Researcher: The target is ribosome-binding factor A from Rickettsiales: MTYQYKKPPTNRQLKVSELIKQEMAMIFAKGEIFLPELEKIPVTVTDVKISADLKISTIFINPLDDKIDKDLIKALNILAPEYRKKISNRINLKFSPQIRFQIDKFIDEKINIEKLFDKVNAN

The starting antibody Fv is: VH: EVQLVQSGAEVKKPGESLKISCQSSGYTIPNYYIGWVRQMPGKGLEWMGIIFPIISYTRYSPSFQGQVTISADKSISTAYLQWSSLKASDTAMYYCVRAPVVRDEGEKIYWGQGTLVTVSS VL: AIQLTQSPSSLSASVGDRVTITCRASQGVNRYLAWYQQKPGKAPKLLIYDASKLRSGVPSRFSGSGSGTDFTLTISSLQPEDFATYYCQQFDIKSWTFGGGTKVEIK

Structure prediction before any mutation:
């Protein structure tokens, strides 16, 4: 069993993270930034984590497959300044965080563990 | 203000190659598309294809797939339209068009002045 | 692919007339319809974006309306400088489609 002890997020980190998550989900749903990869495949924001100094926000995206995920994440990160601009305008933050995108690998790991539990418990 | 400056008029013979250019001033490289539009003499506007230089995404109209090559050089904010072997039917005015990636910026569509290509023997 | 049918293909009008040009899409237009004015030897000029929004610097006699498959450009009182060819365009990052054009001529 492996633990990593991390300082828990502050109330301010949690509030800002939830605001960013809500606005990012809306930006994707409304197609406010034209990106060819988004036109073919729905992108789901699964989590948002912000650094303790509120300078960097990591947007986690639901995994699809390895090739699509690589190209999608590259495109999203290249356009991160446009997403940052939209978030900054809507959340009315004094300083908007930098935006970066990652695939939510925790979702993959959780799904695999749940499949294992389901297999064990089916009998 | 954004300006698109296209390369000058060309007079060519059938079978020759050609590469024309479209250079954008007022650089905002990561947030625009470049499209190419053909207008044959006395005819309407025809979309040929687009490029999104930031991710090297290119898409062609079915009528022009395999007929032309669209490319870009981000370092000098320039898009290109290229033929390997011109035909007389390629005689037309060619426009580049810059369009934003952001929906709220829909009025920020800019056209180049056009490049007249004449292909005759 | 979406096809745009403009009508009429040409019309004759006098200064002061109200001019209406229609653009019909073969299927619903998901995002954007634009209207352009083009004079001979010149690049097209954007008049209307998002079906009804007037571009900055375009005279208010131009207006756009419509949704779904049916769109209209209206010139409320035609001026001498308005004699030109007008195009509708559906804009999508995967494809652009132009209407066939409408030539507005002096009567």
């Amino acid at each position: 069993m492996t633990y990593q002890y991390k300082k828990p997020p502050t109330n301010r980190q949690l509030k800002v993270s939830e605001l960013i998550k809500q606005e990012m989900a809306m930006i994707f749903a409304k197609g406010e930034i034209f990106l060819p990869e988004l036109e073919k495949i729905p992108v789901t924001v699964t989590d948002v984590k912000i650094s303790a100094d509120l300078k960097i926000s990591t947007i986690f995206i639901n995994p699809l497959d390895d090739k699509i995920d690589k190209d999608l994440i590259k495109a999203l990160n290249i356009l991160a300044p446009e997403y940052r601009k939209k978030i900054s305008n809507r959340i009315n933050l004094k300083f908007s965080p930098q935006i970066r995108f990652q695939i939510d690998k925790f979702i993959d790991e959780k799904i695999n563990i749940e499949k294992l539990f389901d297999k064990v418990n089916a009998n | 203000e954004v300006q698109l400056v296209q390369s000058g008029a060309e007079v060519k013979k059938p079978g020759e190659s050609l590469k024309i250019s479209c250079q954008s001033s007022g650089y905002t490289i990561p947030n625009y598309y470049i499209g190419w539009v053909r207008q044959m003499p006395g005819k309407g506007l025809e979309w040929m294809g687009i490029i999104f230089p930031i991710i090297s995404y290119t898409r062609y109209s079915p009528s022009f797939q395999g007929q032309v090559t669209i490319s870009a050089d981000k370092s000098i904010s320039t898009a290109y339209l290229q033929w390997s072997s011109l035909k007389a039917s390629d005689t037309a005015m060619y426009y580049c068009v810059r369009a934003p990636v952001v929906r709220d910026e829909g009025e920020k569509i800019y056209w180049g002045q056009g490049t007249l290509v004449t292909v005759s023997s | 692919a979406i096809q745009l049918t403009q009508s009429p293909s040409s019309l004759s009008a006098s200064v002061g007339d109200r001019v209406t040009i229609t653009c019909r899409a073969s299927q619903g237009v998901n995002r954007y319809l634009a209207w352009y004015q083009q004079k001979p030897g010149k690049a097209p000029k954007l008049l209307i974006y998002d079906a009804s929004k007037l571009r900055s610097g375009v005279p208010s006699r131009f207006s756009g309306s419509g949704s779904g498959t049916d769109f209209t450009l209206t010139i409320s009182s035609l001026q001498p400088e308005d004699f030109a060819t007008y195009y509708c365009q559906q804009f999508d990052i995967k494809s652009w489609t132009f209407g066939g054009g409408t030539k507005v001529e002096i009567k």

How does it sit?

Modeller: The structures and binding outcomes here are all computed, not measured. Numbering runs sequentially along each chain; antibody residues are labelled heavy or light, and the rest are the target's.

Heavy Tyr33 and several light-chain residues surround target Phe34, while heavy Val101 and Arg103 hydrogen-bond to its loop, backbone to backbone. Heavy Phe52, Ile54 and Ile55 rest against the target helix carrying Ala75, Ile78 and Leu79.

Researcher: The first round makes heavy Asn31 to Phe, heavy Tyr33 to Trp and light Arg31 to Thr. The originals hydrogen-bond to Glu82, the Phe34 backbone and the Gly31 backbone, respectively. Does this variant bind less well than the start, our template?

Modeller: Yes, far less well in the prediction. No reliable pose emerges, so losing those hydrogen bonds is only a possible cause.

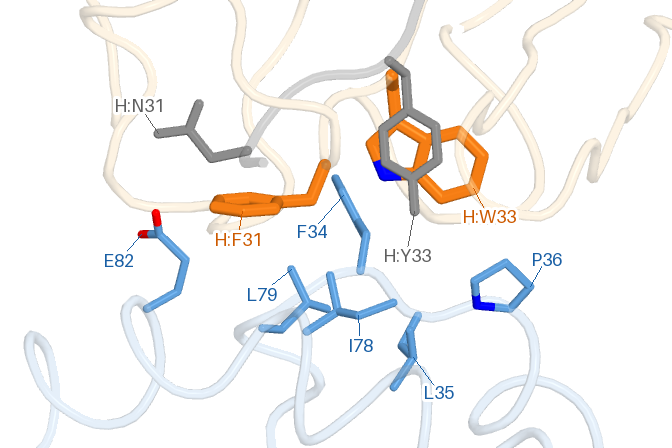
Heavy Asn31 to Phe and Tyr33 to Trp near target Phe34 and Glu82, with old side chains gray, new ones orange and target residues blue. Throughout, dashed lines are the polar contacts of just the one model drawn; some don't hold up in repeat predictions, and the text doesn't count them.

Researcher: Should heavy Tyr33 to Trp with light Tyr32 to Arg and light Lys94 to Phe be avoided? Both tyrosines touch Phe34, and the lysine touches Glu39.

Modeller: As a set, yes: predicted binding drops sharply. The placement is too uncertain to show why.

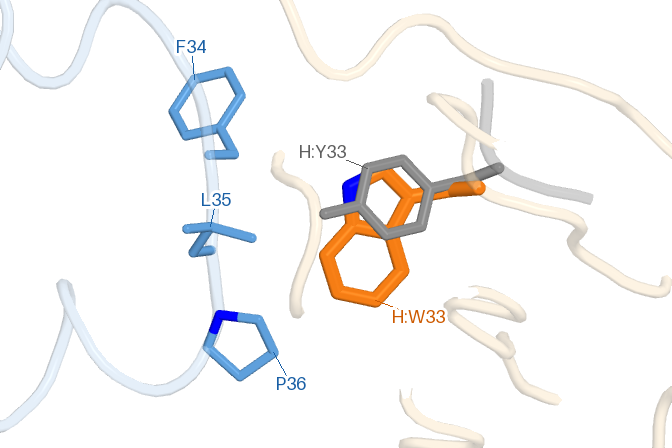
Heavy Tyr33 to Trp beside target Phe34, Leu35 and Pro36.

Researcher: Next, heavy Tyr33 to Trp comes with heavy Tyr57 to Met, Val101 to Trp and Asp104 to Gln. These last three positions contact Pro36, the Phe34 backbone and Lys86. Would you expect a destabilised complex?

Modeller: Yes, likely a greatly destabilised one, without a dependable pose. Two tryptophans might crowd the Phe34 loop.

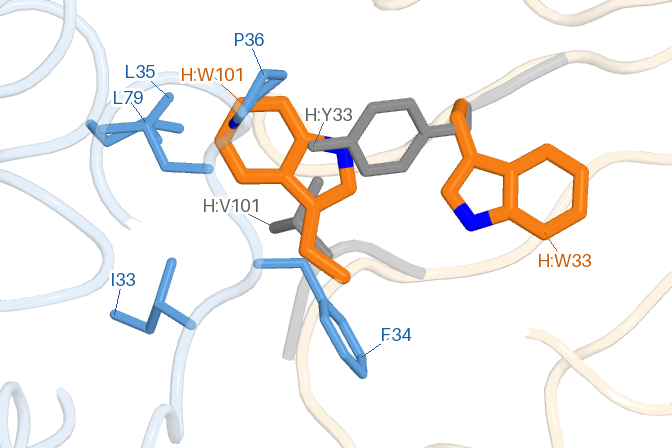
Heavy Val101 to Trp and Tyr33 to Trp, overlaid on the earlier pose near target Phe34 and Leu79.

Researcher: Is binding gained or reduced with heavy Tyr33 to Trp, heavy Phe52 to Leu and light Lys94 to Phe? The originals meet Phe34, Leu79 and Glu39.

Modeller: Greatly reduced, by prediction, with no trustworthy contacts to interpret. Heavy Trp33 recurs in every round so far but never alone, so it cannot be singled out. The start remains the template.

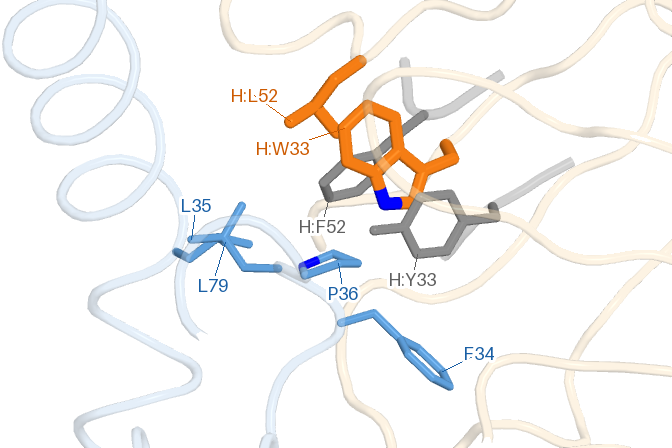
Heavy Tyr33 to Trp and Phe52 to Leu near target Phe34 and Leu79.

Researcher: Do heavy Tyr57 to Lys, light Tyr32 to Arg and light Ile93 to Lys make it stickier? The tyrosines touch Pro36 and Phe34; the isoleucine touches both, plus Leu35 and Glu39.

Modeller: Yes, it is predicted to be stickier and becomes the template. Heavy Lys57 forms a salt bridge with Asp71, and light Arg32 hydrogen-bonds to the Lys30 and Gly31 backbones, while light Lys93 only grazes Glu39. Heavy Tyr33 loses its hydrogen bond, but heavy Ile50 and Phe52 gain contact with Phe34. Long, positive side chains probably suit the acids and backbone carbonyls at the rim.

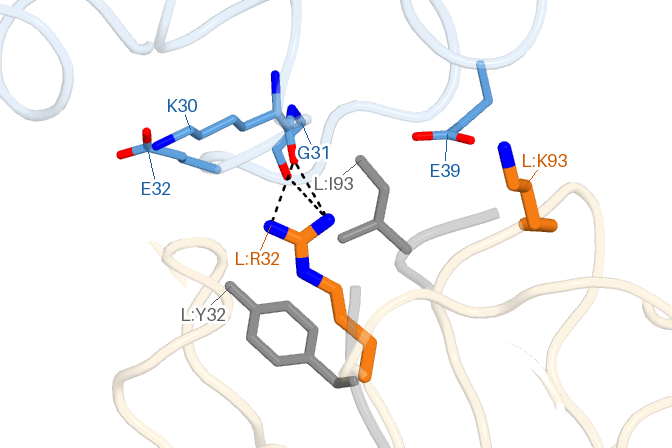
Light Ile93 to Lys and Tyr32 to Arg near target Lys30, Gly31 and Glu39, with the old binder overlaid on the new pose.

Researcher: Suppose the heavy chain takes Tyr33 to Trp, Ile54 to Glu, Arg59 to Tyr and Ile109 to Leu. The first two touch Phe34 and Ile78; the others lack steady contacts. Is it a poorer binder?

Modeller: No, a better one as modelled, and all four carry forward. Heavy Tyr59 lies against Pro36 and hydrogen-bonds to Glu37, plausibly helping by widening the interface. Heavy Trp33 stays on Phe34, so tryptophan can fit in this setting. Heavy Glu54 just brushes Ile78, and heavy Leu109 makes no lasting contact.

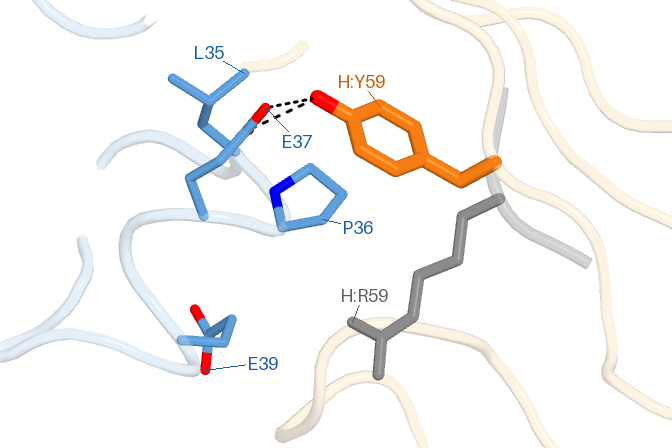
Heavy Arg59 to Tyr beside target Pro36 and Glu37.

Researcher: Now take heavy Trp33 to Glu, Glu54 to Ile and Arg103 to Phe. Besides the Phe34 and Ile78 contacts, this involves an arginine that bonds to the Gly31 and Glu32 backbones, touches Phe34 and pairs with Glu39. Does it bind less well than the template?

Modeller: Yes, predicted binding is far weaker, and the pose is unresolved. I suspect a charge beside hydrophobic Phe34 and the removed salt bridge are costly.

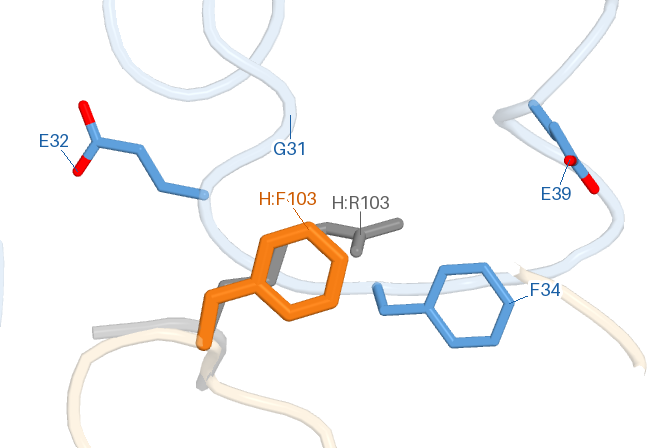
Heavy Arg103 to Phe near target Glu32, Phe34 and Glu39.

Researcher: Should heavy Ile29 to Glu, heavy Asn31 to Val and light Lys94 to Phe be avoided? The isoleucine has no steady partner, the asparagine touches Leu79 and bonds to Glu82, and the lysine lies against Pro36 and Lys40.

Modeller: No, together they boost predicted binding, giving the new template. Light Phe94 covers Phe34 and Pro36, with a backbone hydrogen bond to Glu39. Heavy Val31 meets Ile78, and heavy Trp33 adds Leu35, Pro36 and a bond to the Phe34 backbone. Better hydrophobic packing and relief of repulsion from Lys40 may outweigh placing heavy Glu29 near Glu82.

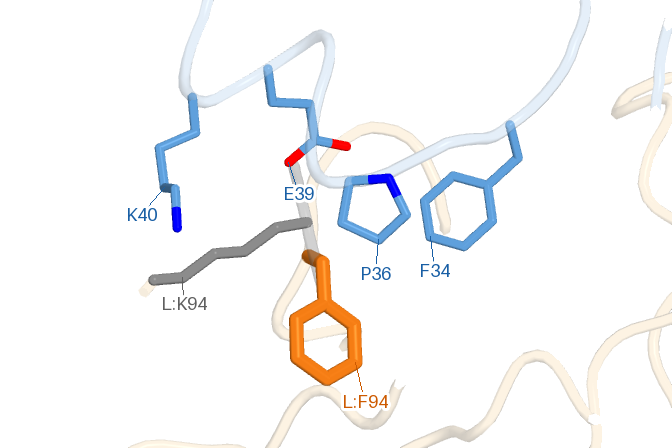
Light Lys94 to Phe among target Phe34, Pro36, Glu39 and Lys40.

Researcher: Is binding gained or reduced with heavy Val31 to Ile, Ile50 to Thr and Ile55 to Arg? The first touches Ile78, the second Phe34, and the third Lys74 and Ala75.

Modeller: Reduced, the prediction says. Heavy Arg55 gains a salt bridge to Glu37, but heavy Thr50 leaves Phe34, heavy Ile31 only skims the helix, and heavy Phe52 loses Ala75 and Ile78. Added charge pairing apparently cannot repay the lost packing.

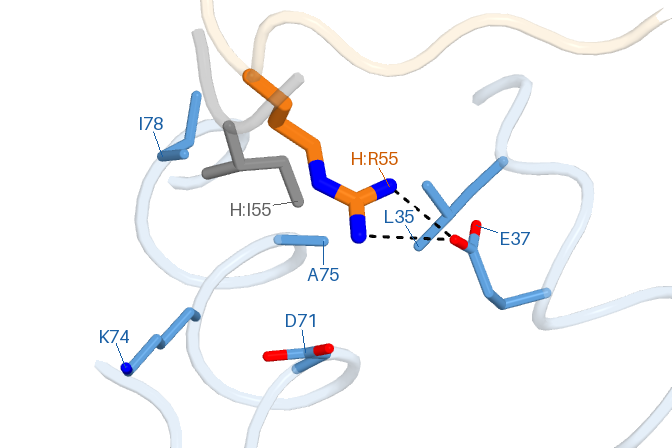
Heavy Ile55 to Arg near target Glu37, Ala75 and Ile78.

Researcher: Consider heavy Ile55 to Thr, Val101 to Leu and Arg103 to Phe, plus light Phe94 to Trp. The first two touch the helix, the others Phe34 and Glu39. Is that stickier?

Modeller: No, it is computed to be far less sticky. Heavy Phe103 lies along the loop but lacks the Glu39 salt bridge and both backbone bonds, a likely cause. Heavy Leu101 loses Glu82, heavy Thr55 shifts to Ile78, and light Trp94 keeps the earlier contacts.

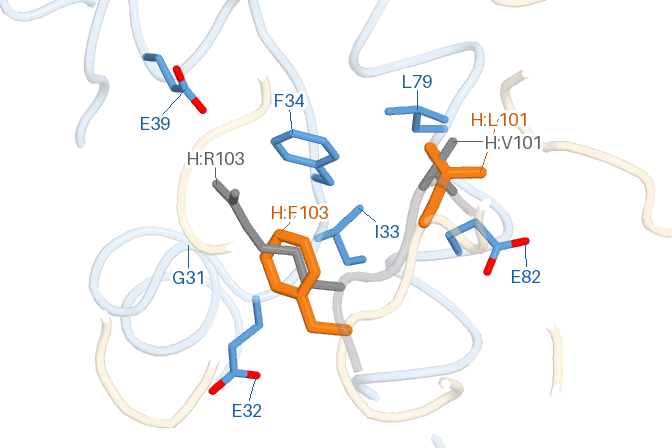
Heavy Arg103 to Phe and Val101 to Leu near target Phe34, Glu39 and Leu79.

Researcher: Suppose we have heavy Lys57 to Leu, heavy Tyr59 to Arg and light Asp92 to Gly. The lysine pairs with Asp69 and Asp71, the tyrosine contacts Pro36 and Glu37, and the aspartate grazes Glu39. Is it a poorer binder?

Modeller: Yes, a poorer one as modelled. Heavy Leu57 touches Asp71 but forfeits both salt bridges. Heavy Arg59 pairs with Glu37 yet sits near positive Lys40, and light Gly92 changes little. The charge match is probably worse overall.

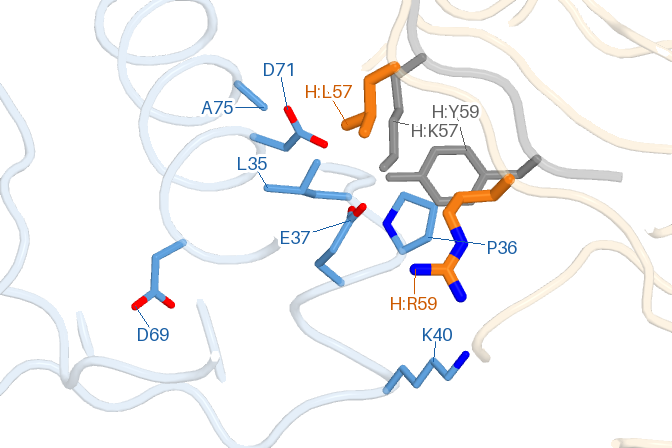
Heavy Tyr59 to Arg and Lys57 to Leu near target Glu37, Lys40, Asp69 and Asp71.

Researcher: Next come heavy Phe52 to Met, Tyr59 to Asn and Val102 to Ile, with light Asp92 to Ser. The phenylalanine spans Ala75, Ile78 and Leu79; the others meet Glu37, Glu82 and, faintly, Glu39. Does this bind less well?

Modeller: Yes, predicted binding is much weaker. Heavy Met52 retains only Leu79, heavy Asn59 loses the Glu37 bond, and heavy Lys57 parts from Asp71. The other two replacements keep their contacts, which points tentatively to the missing aromatic rings.

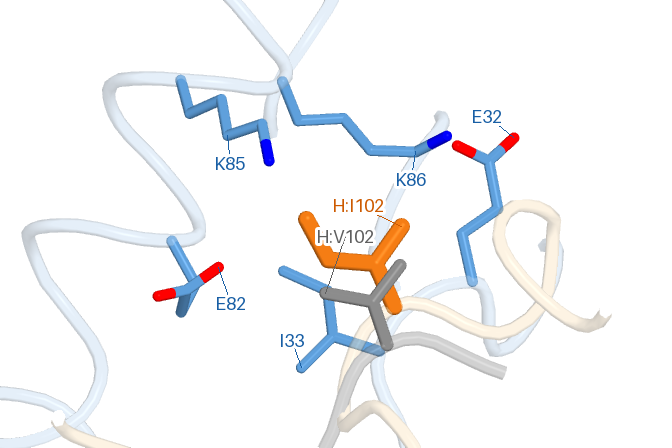
Heavy Val102 to Ile near target Ile33, Glu82 and Lys86.

Researcher: Should heavy Val31 to Ala, heavy Ile55 to Tyr and light Arg32 to Asn be avoided? The first two rest on the helix, and the arginine bonds to Lys30 and Gly31.

Modeller: Yes, predicted binding drops. Heavy Tyr55 touches Lys74 and Ile78, but heavy Ala31 scarcely reaches Leu79 and light Asn32 loses its hold. The shorter side chains seem to lack the reach.

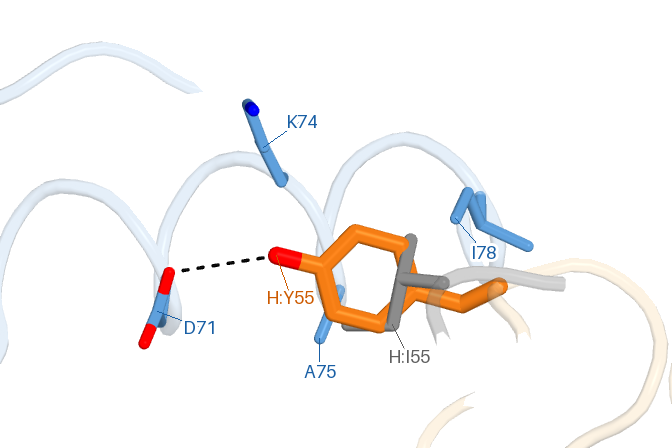
Heavy Ile55 to Tyr beside target Lys74, Ala75 and Ile78.

Researcher: Would you expect heavy Ile55 to Val, Val102 to Leu and Arg103 to Lys to destabilise the complex? Their present partners include Ala75, Glu82 and Glu39, respectively.

Modeller: Yes, I expect severe destabilisation. Heavy Lys103 keeps the backbone bonds but misses Glu39, heavy Leu102 moves to Ile33 and Lys86, and heavy Val55 moves to Ile78. Positive charge alone may not replace arginine's longer, forked side chain.

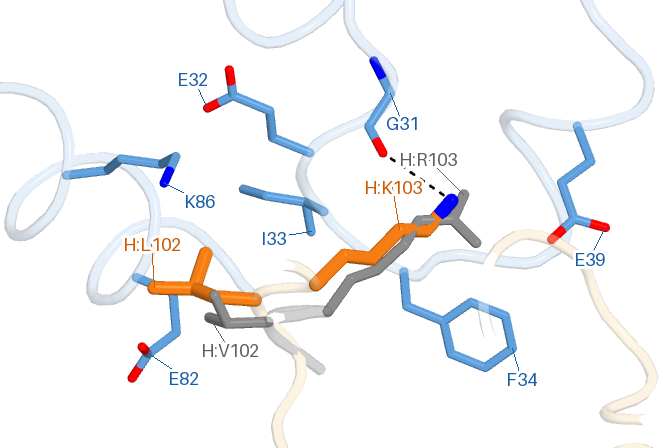
Heavy Arg103 to Lys and Val102 to Leu near target Ile33, Glu39 and Lys86.

Researcher: Is binding gained or reduced with heavy Trp33 to Phe, Ile50 to Ser, Lys57 to His and Arg103 to Ser? The lysine pairs with Asp69 and Asp71, and the rest all touch Phe34.

Modeller: Reduced, as computed. Heavy Phe33 loses Leu35 and the backbone bond, heavy Ser50 disengages, and heavy His57 trades its salt bridges for a bond to Glu37. Heavy Ser103 holds Glu32 but not Glu39. Any of these losses could contribute.

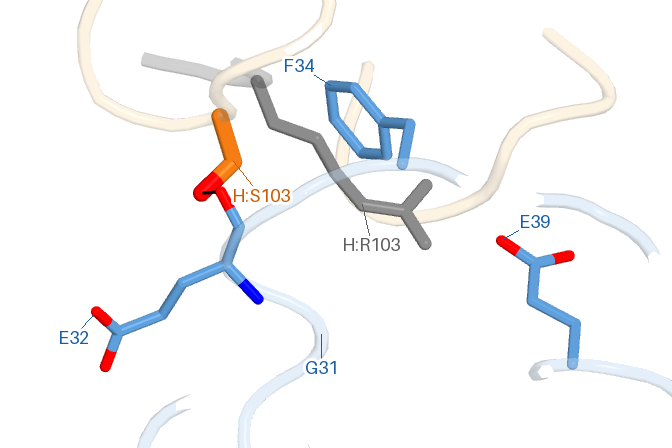
Heavy Arg103 to Ser near target Glu32, Phe34 and Glu39.

Researcher: Do heavy Tyr59 to Phe, light Asp92 to Glu and light Phe94 to Met make it stickier? The tyrosine bonds to Glu37, the aspartate brushes Glu39, and the phenylalanine covers Phe34 and Pro36.

Modeller: No, less sticky in the prediction. The light-chain replacements keep the same partners, while heavy Phe59 touches Glu37 without bonding to it. The missing hydroxyl is a plausible cause, though not isolated.

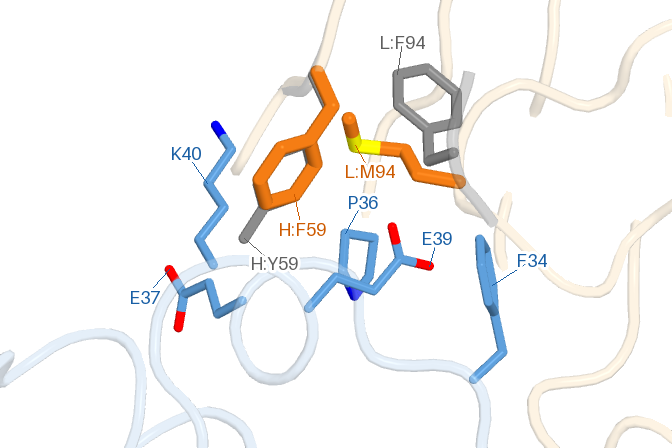
Light Phe94 to Met and heavy Tyr59 to Phe near target Phe34, Pro36 and Glu37.

Researcher: Which design is best overall?

Modeller: The template combining rounds five, six and eight, predicted to bind far better than the start: VH: EVQLVQSGAEVKKPGESLKISCQSSGYTEPVYWIGWVRQMPGKGLEWMGIIFPEISKTYYSPSFQGQVTISADKSISTAYLQWSSLKASDTAMYYCVRAPVVRDEGEKLYWGQGTLVTVSS VL: AIQLTQSPSSLSASVGDRVTITCRASQGVNRRLAWYQQKPGKAPKLLIYDASKLRSGVPSRFSGSGSGTDFTLTISSLQPEDFATYYCQQFDKFSWTFGGGTKVEIK

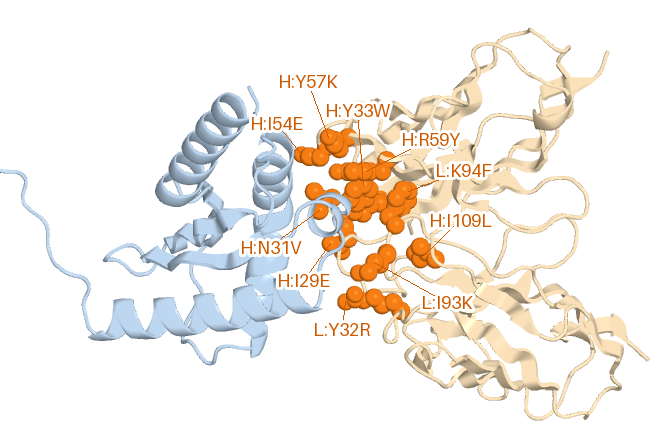
The final complex, with the target pale blue, the binder pale orange and side chains changed from the start as orange spheres.

Researcher: What does this target want from a binder?

Modeller: The substitutions come in groups, so individual preferences are inferred. The predictions favor enclosing target Phe34 with hydrophobic side chains: heavy Trp33 and Ile50, and light Phe94 and Trp96. They also favor nonpolar heavy Val31, Phe52, Ile55 and Val101 against the helix.

Around that core, they favor heavy Arg103 for the loop backbone and Glu39, heavy Lys57 for Asp69 and Asp71, heavy Tyr59 for Pro36 and Glu37, and light Arg32 for the Lys30 and Gly31 backbones. They disfavor small polar or acidic replacements around Phe34, trading core packing for salt bridges, and replacing heavy Arg103, even with lysine.